Nanobody substitutions against a bacterial COQ10 START domain protein

The target was the bacterial coenzyme Q-binding protein COQ10 START domain-containing protein.

Target sequence: MKFEQNRGDGWAFEVEQRFHQSRSELFEYFGDAGNLEEITPPWLNFRILTPAPIEMSVGTLIDYKLRLRFVPVRWRTEIQVWEPPYCFVDSQLRGPYKKWIHEHTFEEIDGGTLMRDRVMYDVPGGKLIHDLIVRPDLEKIFHYRQIKLAVRFGEFENTRTAIGALNE

Starting nanobody and first template, numbered sequentially: QLQLVESGGGLVQAGGSMRLSCAASGSISGRAFGWHRQAPGKQRELVAAILGTSYILDDSVKGRFTISRDNTKNTVYLQMNSLKVEDTAVYYCARYIRRRKDPDQYWGQGTQVTVSS

Folding the sequences together gives this model.
Amino acid sequence: MKFEQNRGDGWAFEVEQRFHQSRSELFEYFGDAGNLEEITPPWLNFRILTPAPIEMSVGTLIDYKLRLRFVPVRWRTEIQVWEPPYCFVDSQLRGPYKKWIHEHTFEEIDGGTLMRDRVMYDVPGGKLIHDLIVRPDLEKIFHYRQIKLAVRFGEFENTRTAIGALNE
Amino acid sequence: QLQLVESGGGLVQAGGSMRLSCAASGSISGRAFGWHRQAPGKQRELVAAILGTSYILDDSVKGRFTISRDNTKNTVYLQMNSLKVEDTAVYYCARYIRRRKDPDQYWGQGTQVTVSS
Repeated sequence: MKFEQNRGDGWAFEVEQRFHQSRSELFEYFGDAGNLEEITPPWLNFRILTPAPIEMSVGTLIDYKLRLRFVPVRWRTEIQVWEPPYCFVDSQLRGPYKKWIHEHTFEEIDGGTLMRDRVMYDVPGGKLIHDLIVRPDLEKIFHYRQIKLAVRFGEFENTRTAIGALNE
Repeated sequence: QLQLVESGGGLVQAGGSMRLSCAASGSISGRAFGWHRQAPGKQRELVAAILGTSYILDDSVKGRFTISRDNTKNTVYLQMNSLKVEDTAVYYCARYIRRRKDPDQYWGQGTQVTVSS
């Protein structure tokens, strides 16, 4: 994970993972809100409140609840971009952040797909609260997500970039 | 060829400790590895997984088990403390690498862990 600060305008981070699956397969998995519970850490006690099935399109609202450091939180997200199988973007309309915009992109690469998460966010309490609480929590949450995805889909080995090194 | 060899299993009394080792035939750096277990009559379940310096633990073992790695020895470890009879299973090491083939993960032969009351 790479974290960056935007000149007093909050923070951003990126996570990249490579998978053998096609963009369509991955988009179908990540675009199904029901699958989010599987990759969300259990200590968050995450639950989707919006009844299934959830029709995904621009403007779709999804309500969920979770627990941040023993504090129950309700969160409303809106789908701002929906472009299967290439990308989607969701943002916080109501929740604990001043800003939370989550971009999901799926880029075709030789032998698989490069999936990228980019989150642009800001927090109440400024840099001190961010550095002591929010950033460490985000690292734990997205590390959990990365490992769960590796277990489910497997890590990618790019045969094109490893000419003669990979014999299957 | 990828090879995974588990060791360290055996018989232990409830409340005891045990460390499992998974020796890989190649570099483990930059790759996800994990421990799964299969009790008699049950499906194989994830116990712990590690990617670089980050890890997860199943809720049933949190606070009791620790996963770690030594890149210089190409070995992944599972430290099991406060063992319960319910932890009795064959423990398998896994490497999560695929060539668009599912569910073919690379597995070791397994090592039996038996916890007696």

All structures and effects came from comparing computed models, and none was measured.

1. G30K/K101G replaced binder Gly30 in CDR1, which grazed target Glu155, and Lys101 in CDR3, which had no stable contact. Introducing the pair decreased predicted affinity. The binder shifted and neither new residue engaged the target, leaving the loss unexplained.

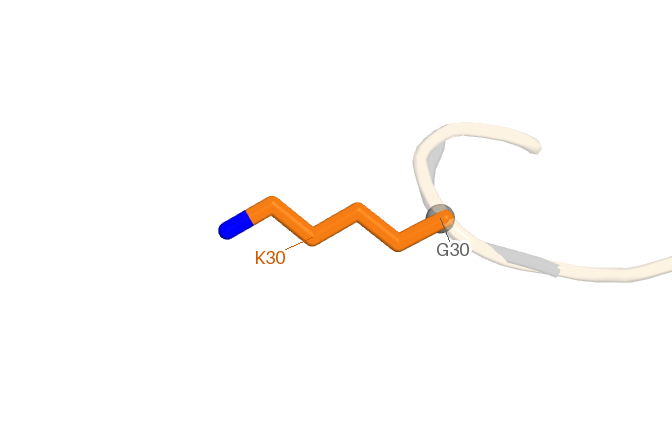
G30K with the old binder overlaid on the new pose, old side chain gray and new orange; target residues, blue elsewhere, are too distant to appear. Throughout, dashed lines are the polar contacts of just the one model drawn; only those that persist from model to model count as bonds in the text.

2. A49K/I56L changed CDR2, where Ala49 brushed target Ile147 and Ile56 rested against Tyr144, Ile147 and Lys148. The prediction was greatly reduced binding. No reliable pose emerged; a charge beside hydrophobic Ile147 or the altered branching at 56 may have spoiled the fit.

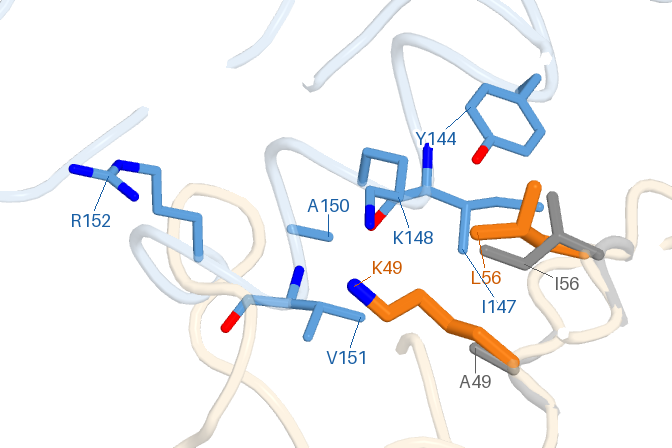
A49K/I56L overlaid on the template pose, with target Tyr144, Ile147 and Lys148.

3. R98W/R99N replaced two arginines whose backbones hydrogen-bonded to target His20. Arg98 also bonded to the Val151 and Arg152 backbones and lay against Phe153 and Gly154, while Arg99 met Leu166 and Glu168. The modelled interaction was roughly preserved, and the template was kept. In a shifted pose, Trp98 leaned on His20 and Asn99 had no lasting partner, suggesting that both arginines were dispensable.

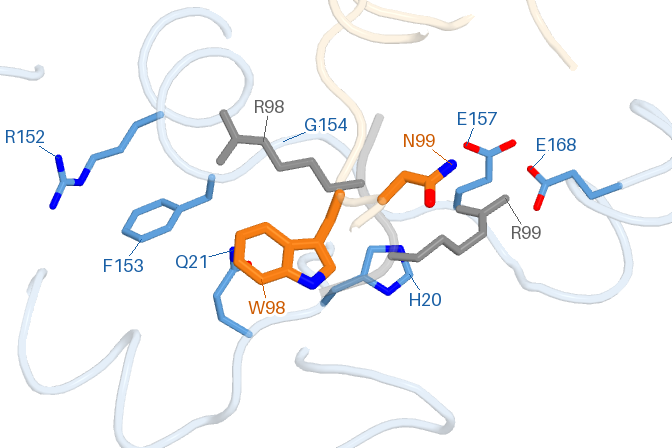
R98W/R99N with target His20, Arg152, Phe153 and Glu168.

4. A32K/R99L altered Ala32, in light contact with target Ala150 and Glu155, and Arg99, which met His20, Leu166 and Glu168. The expected effect on affinity was strongly detrimental. The binder could not be placed confidently. Since position 99 had tolerated asparagine, Lys32 was the likelier cause.

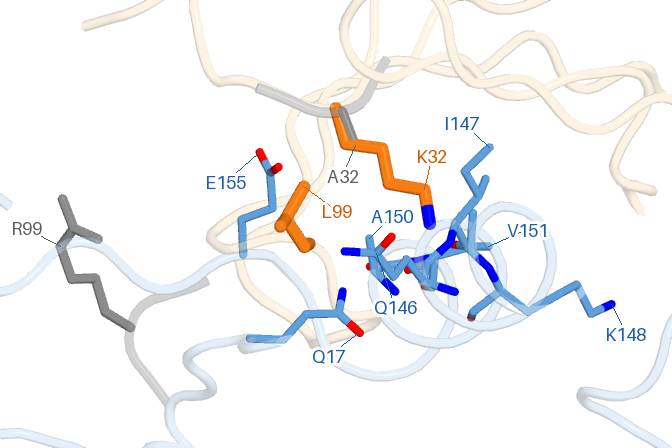
A32K/R99L overlaid on the template pose, with target Ile147, Ala150 and Glu155.

5. S54G/I97V/R98S replaced Ser54, hydrogen-bonded to target His143, Ile97, lying against Glu157, and Arg98, which engaged His20 and Val151 through Gly154. Computed binding increased, and this variant became the template. The binder moved: Gly54 skimmed Lys140, His143 and Ile147, Val97 stayed against Glu157, and Ser98 paired backbones with Glu155. Smaller side chains may have allowed better seating, though no single substitution could be credited.

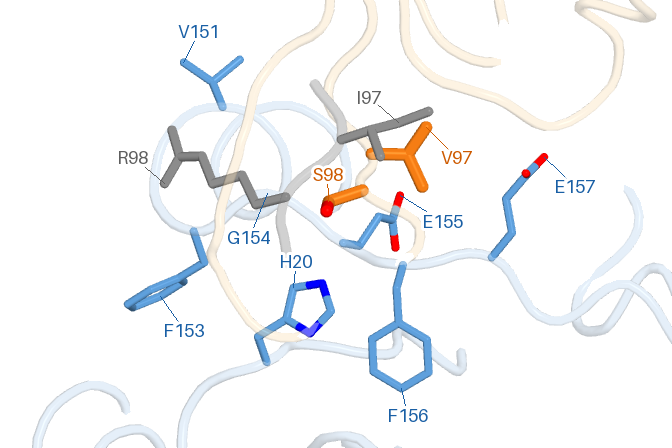
I97V/R98S with target His20, Glu155 and Glu157.

6. A32L/Y55T changed Ala32, which grazed target Ala150, and Tyr55, which grazed Trp43, Tyr144 and Ile147. The variant showed poorer predicted binding. Leu32 nevertheless nestled against Ala150, Val151 and Glu155, and Glu155 gained a hydrogen bond from the Leu32 backbone and a salt bridge from binder Arg95. Thr55 only brushed His143 and Ile147. Losing the aromatic ring perhaps outweighed the gains in this pose.

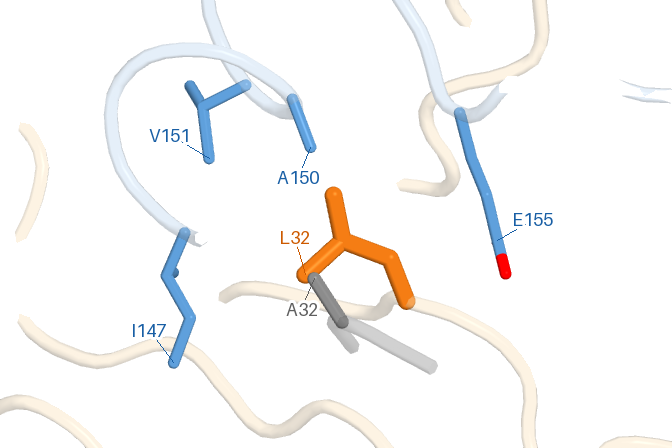
A32L with target Ile147, Ala150, Val151 and Glu155.

7. R31N/G52H/I56T replaced Arg31, salt-bridged to target Glu157, Gly52, just reaching His143, and Ile56, seated on Tyr144, Ile147 and Lys148. Introducing them sharply decreased predicted affinity. There was no dependable pose. Polar threonine on a hydrophobic patch, the lost charge pair or crowding at 52 could each have contributed.

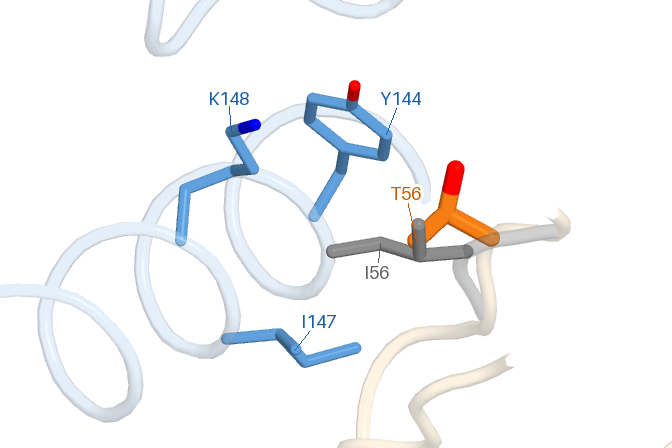
I56T overlaid on the template pose, with target Tyr144, Ile147 and Lys148.

8. R31L/G52P/R100G again changed the partners of target Glu157 and His143, along with Arg100, which skimmed His20. The prediction was much weaker binding. The pose was unresolved, possibly because the salt bridge was gone or because proline and glycine reshaped the loops.

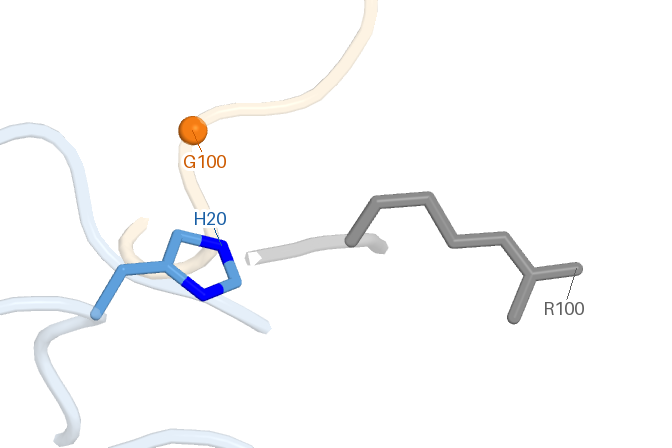
R100G overlaid on the template pose, with target His20.

9. A32L/L51D replaced Ala32, lightly touching target Ala150, and Leu51, resting on Gln146 and Ile147. The modelled interaction was strengthened, and both substitutions entered the template. In a shifted pose, Asp51 hydrogen-bonded to His143 while staying against Ile147, and Leu32 covered Ile147 and Ala150, its backbone bonding to Glu155. Binder Arg95 gained a salt bridge to Glu155, and binder Pro103 met Phe153. Given variant 6, leucine's value may have depended on a polar anchor at 51.

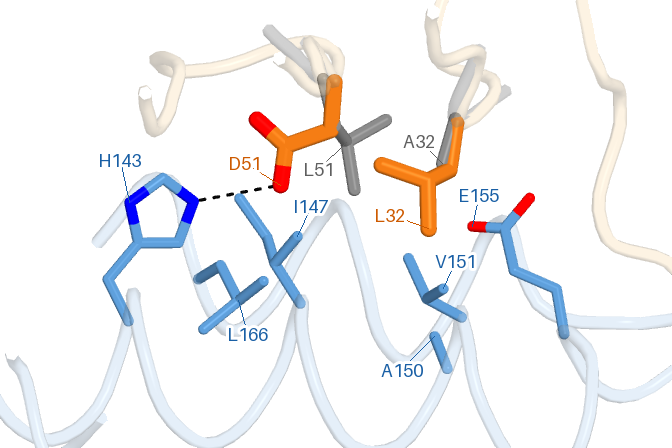
A32L/L51D with target His143, Ile147, Ala150 and Glu155, the old binder overlaid on the new pose.

10. K101G/D102I changed Lys101, whose backbone hydrogen-bonded to target Gln21, and Asp102, which brushed that residue. The expected effect on affinity was beneficial, and both were carried forward. Gly101 kept the bond, while Ile102 had no stable contact. Binder Ser98 traded its backbone bonds to His20 and Glu155 and its Gly154 contact for a hydrogen bond to Gln21, and binder Arg95 settled against Glu155. The benefit probably came indirectly, through CDR3 rearranging.

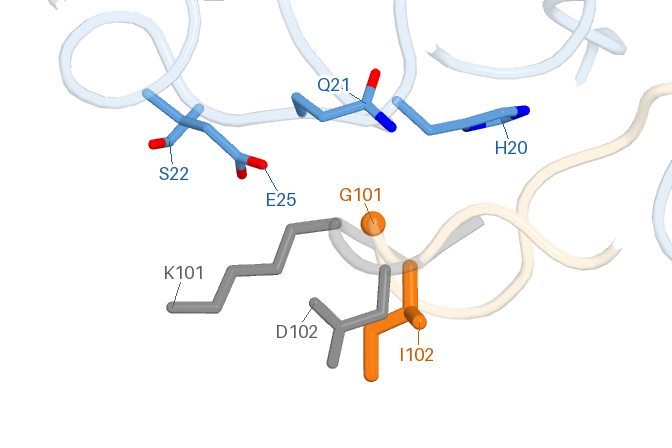
K101G/D102I with target His20, Gln21, Ser22 and Glu25.

11. T53D/Y55T replaced Thr53, hydrogen-bonded to target His143, and Tyr55, now grazing His143 and Ile147. Computed binding hardly changed, so the template stayed. Asp53 lay against His143 without the bond, and Thr55 skimmed it. Both positions appeared tolerant in this pose.

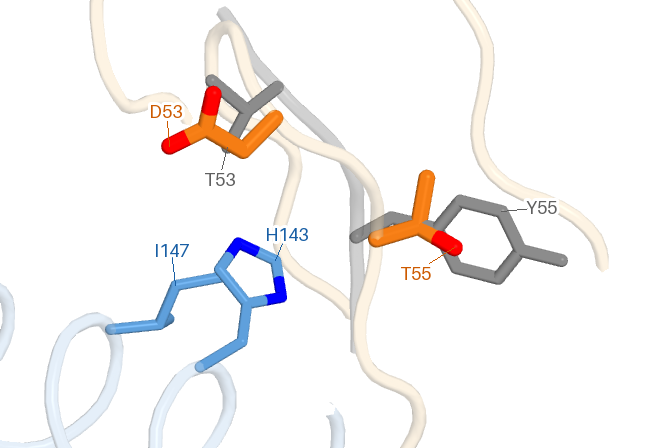
T53D/Y55T with target His143 and Ile147.

12. G30K/T53D/Y55T combined the same pair with a substitution at Gly30, which just reached target Glu155. The variant showed essentially unchanged predicted binding and was not adopted. Asp53 and Thr55 behaved as before, and binder Asp51 added packing against His143. Lys30 merely grazed Glu155, apparently gaining nothing from the opposite charge.

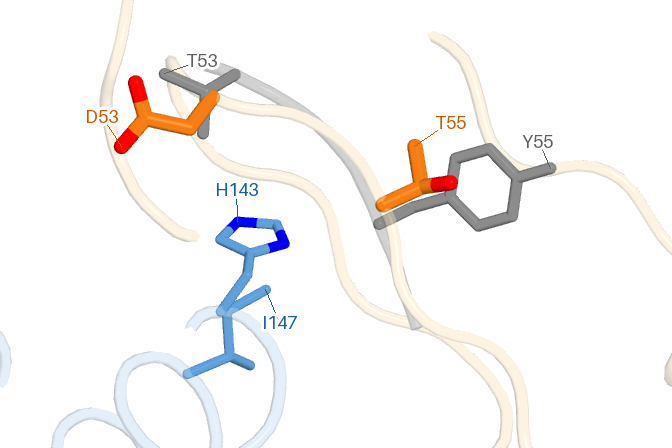
The T53D/Y55T portion of the variant, with target His143 and Ile147.

13. G30K/T53D altered the same neighbours of target Glu155 and His143 while retaining binder Tyr55. Introducing them left predicted affinity about level, and the template stood. Lys30 again formed no salt bridge, and Asp53 rested on His143. The Thr53 hydrogen bond seemed expendable with Asp51 present.

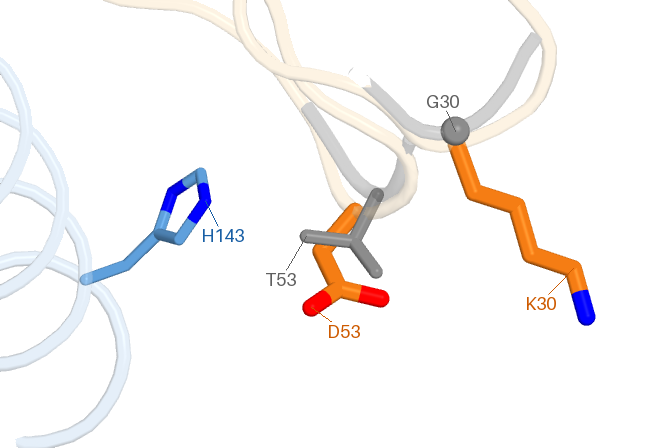
G30K/T53D with target His143.

14. D51L/T53D replaced both residues hydrogen-bonded to target His143, of which Asp51 also touched Ile147. The prediction was greatly reduced binding. Leu51 kept only Ile147, and Asp53 had no steady partner. Binder Leu32 lost its packing against Ile147, as did binder Arg95 against Glu155. Because T53D had been tolerated, losing Asp51 was the likely cause, perhaps worsened by having no Thr53 to hold His143.

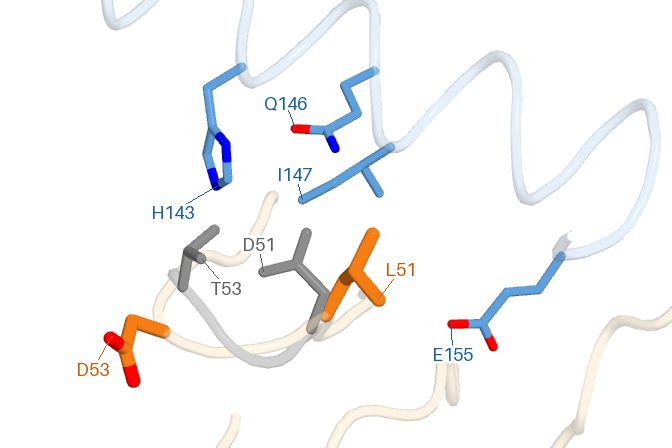
D51L/T53D with target His143, Gln146, Ile147 and Glu155.

15. D51P/Y96T changed Asp51, the partner of target His143 and Ile147, and Tyr96, which lay on Val151 and paired backbones with Glu155. The modelled interaction was severely weakened. Pro51 kept Ile147, but neither it nor Thr53 bonded to His143. Thr96 retained the backbone pairing but exchanged Val151 for Gly154. Binder Leu32 moved from Ile147 to Glu155, where binder Arg95 lost its packing. Releasing His143 probably mattered again, although the missing aromatic ring may have contributed.

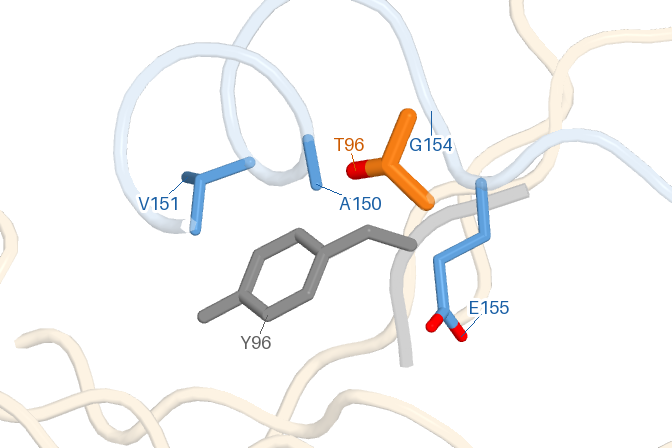
Y96T with target Ala150, Val151, Gly154 and Glu155.

The best design was variant 10, carrying A32L/L51D/S54G/I97V/R98S/K101G/D102I. Its interface was confidently modelled, and its predicted binding was far better than the starting nanobody's.

Final sequence: QLQLVESGGGLVQAGGSMRLSCAASGSISGRLFGWHRQAPGKQRELVAAIDGTGYILDDSVKGRFTISRDNTKNTVYLQMNSLKVEDTAVYYCARYVSRRGIPDQYWGQGTQVTVSS

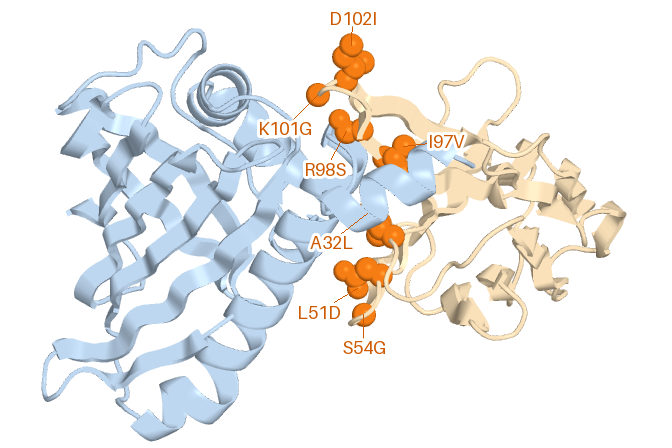
The final complex, target pale blue and binder pale orange, with side chains that differ from the start as orange spheres.

The predictions favored hydrophobic cover for the target helix from Tyr144 to Val151, supplied by binder Leu32, Ile56 and Tyr96, with polar anchors on either side. At one end, target His143 was best served by a short hydrogen-bonding side chain, Asp51, supported by the more replaceable Thr53. At the other, positively charged binder Arg95 paired with target Glu155 and Glu157, while the backbones at 32 and 96 held Glu155. Small CDR3 residues, Ser98 and Gly101, suited target Gln21. The predictions disfavored nonpolar replacements for Asp51 and, on evidence from combined substitutions only, lysine at 32 or 49 and changes to Arg31, Gly52, Ile56 or Tyr96.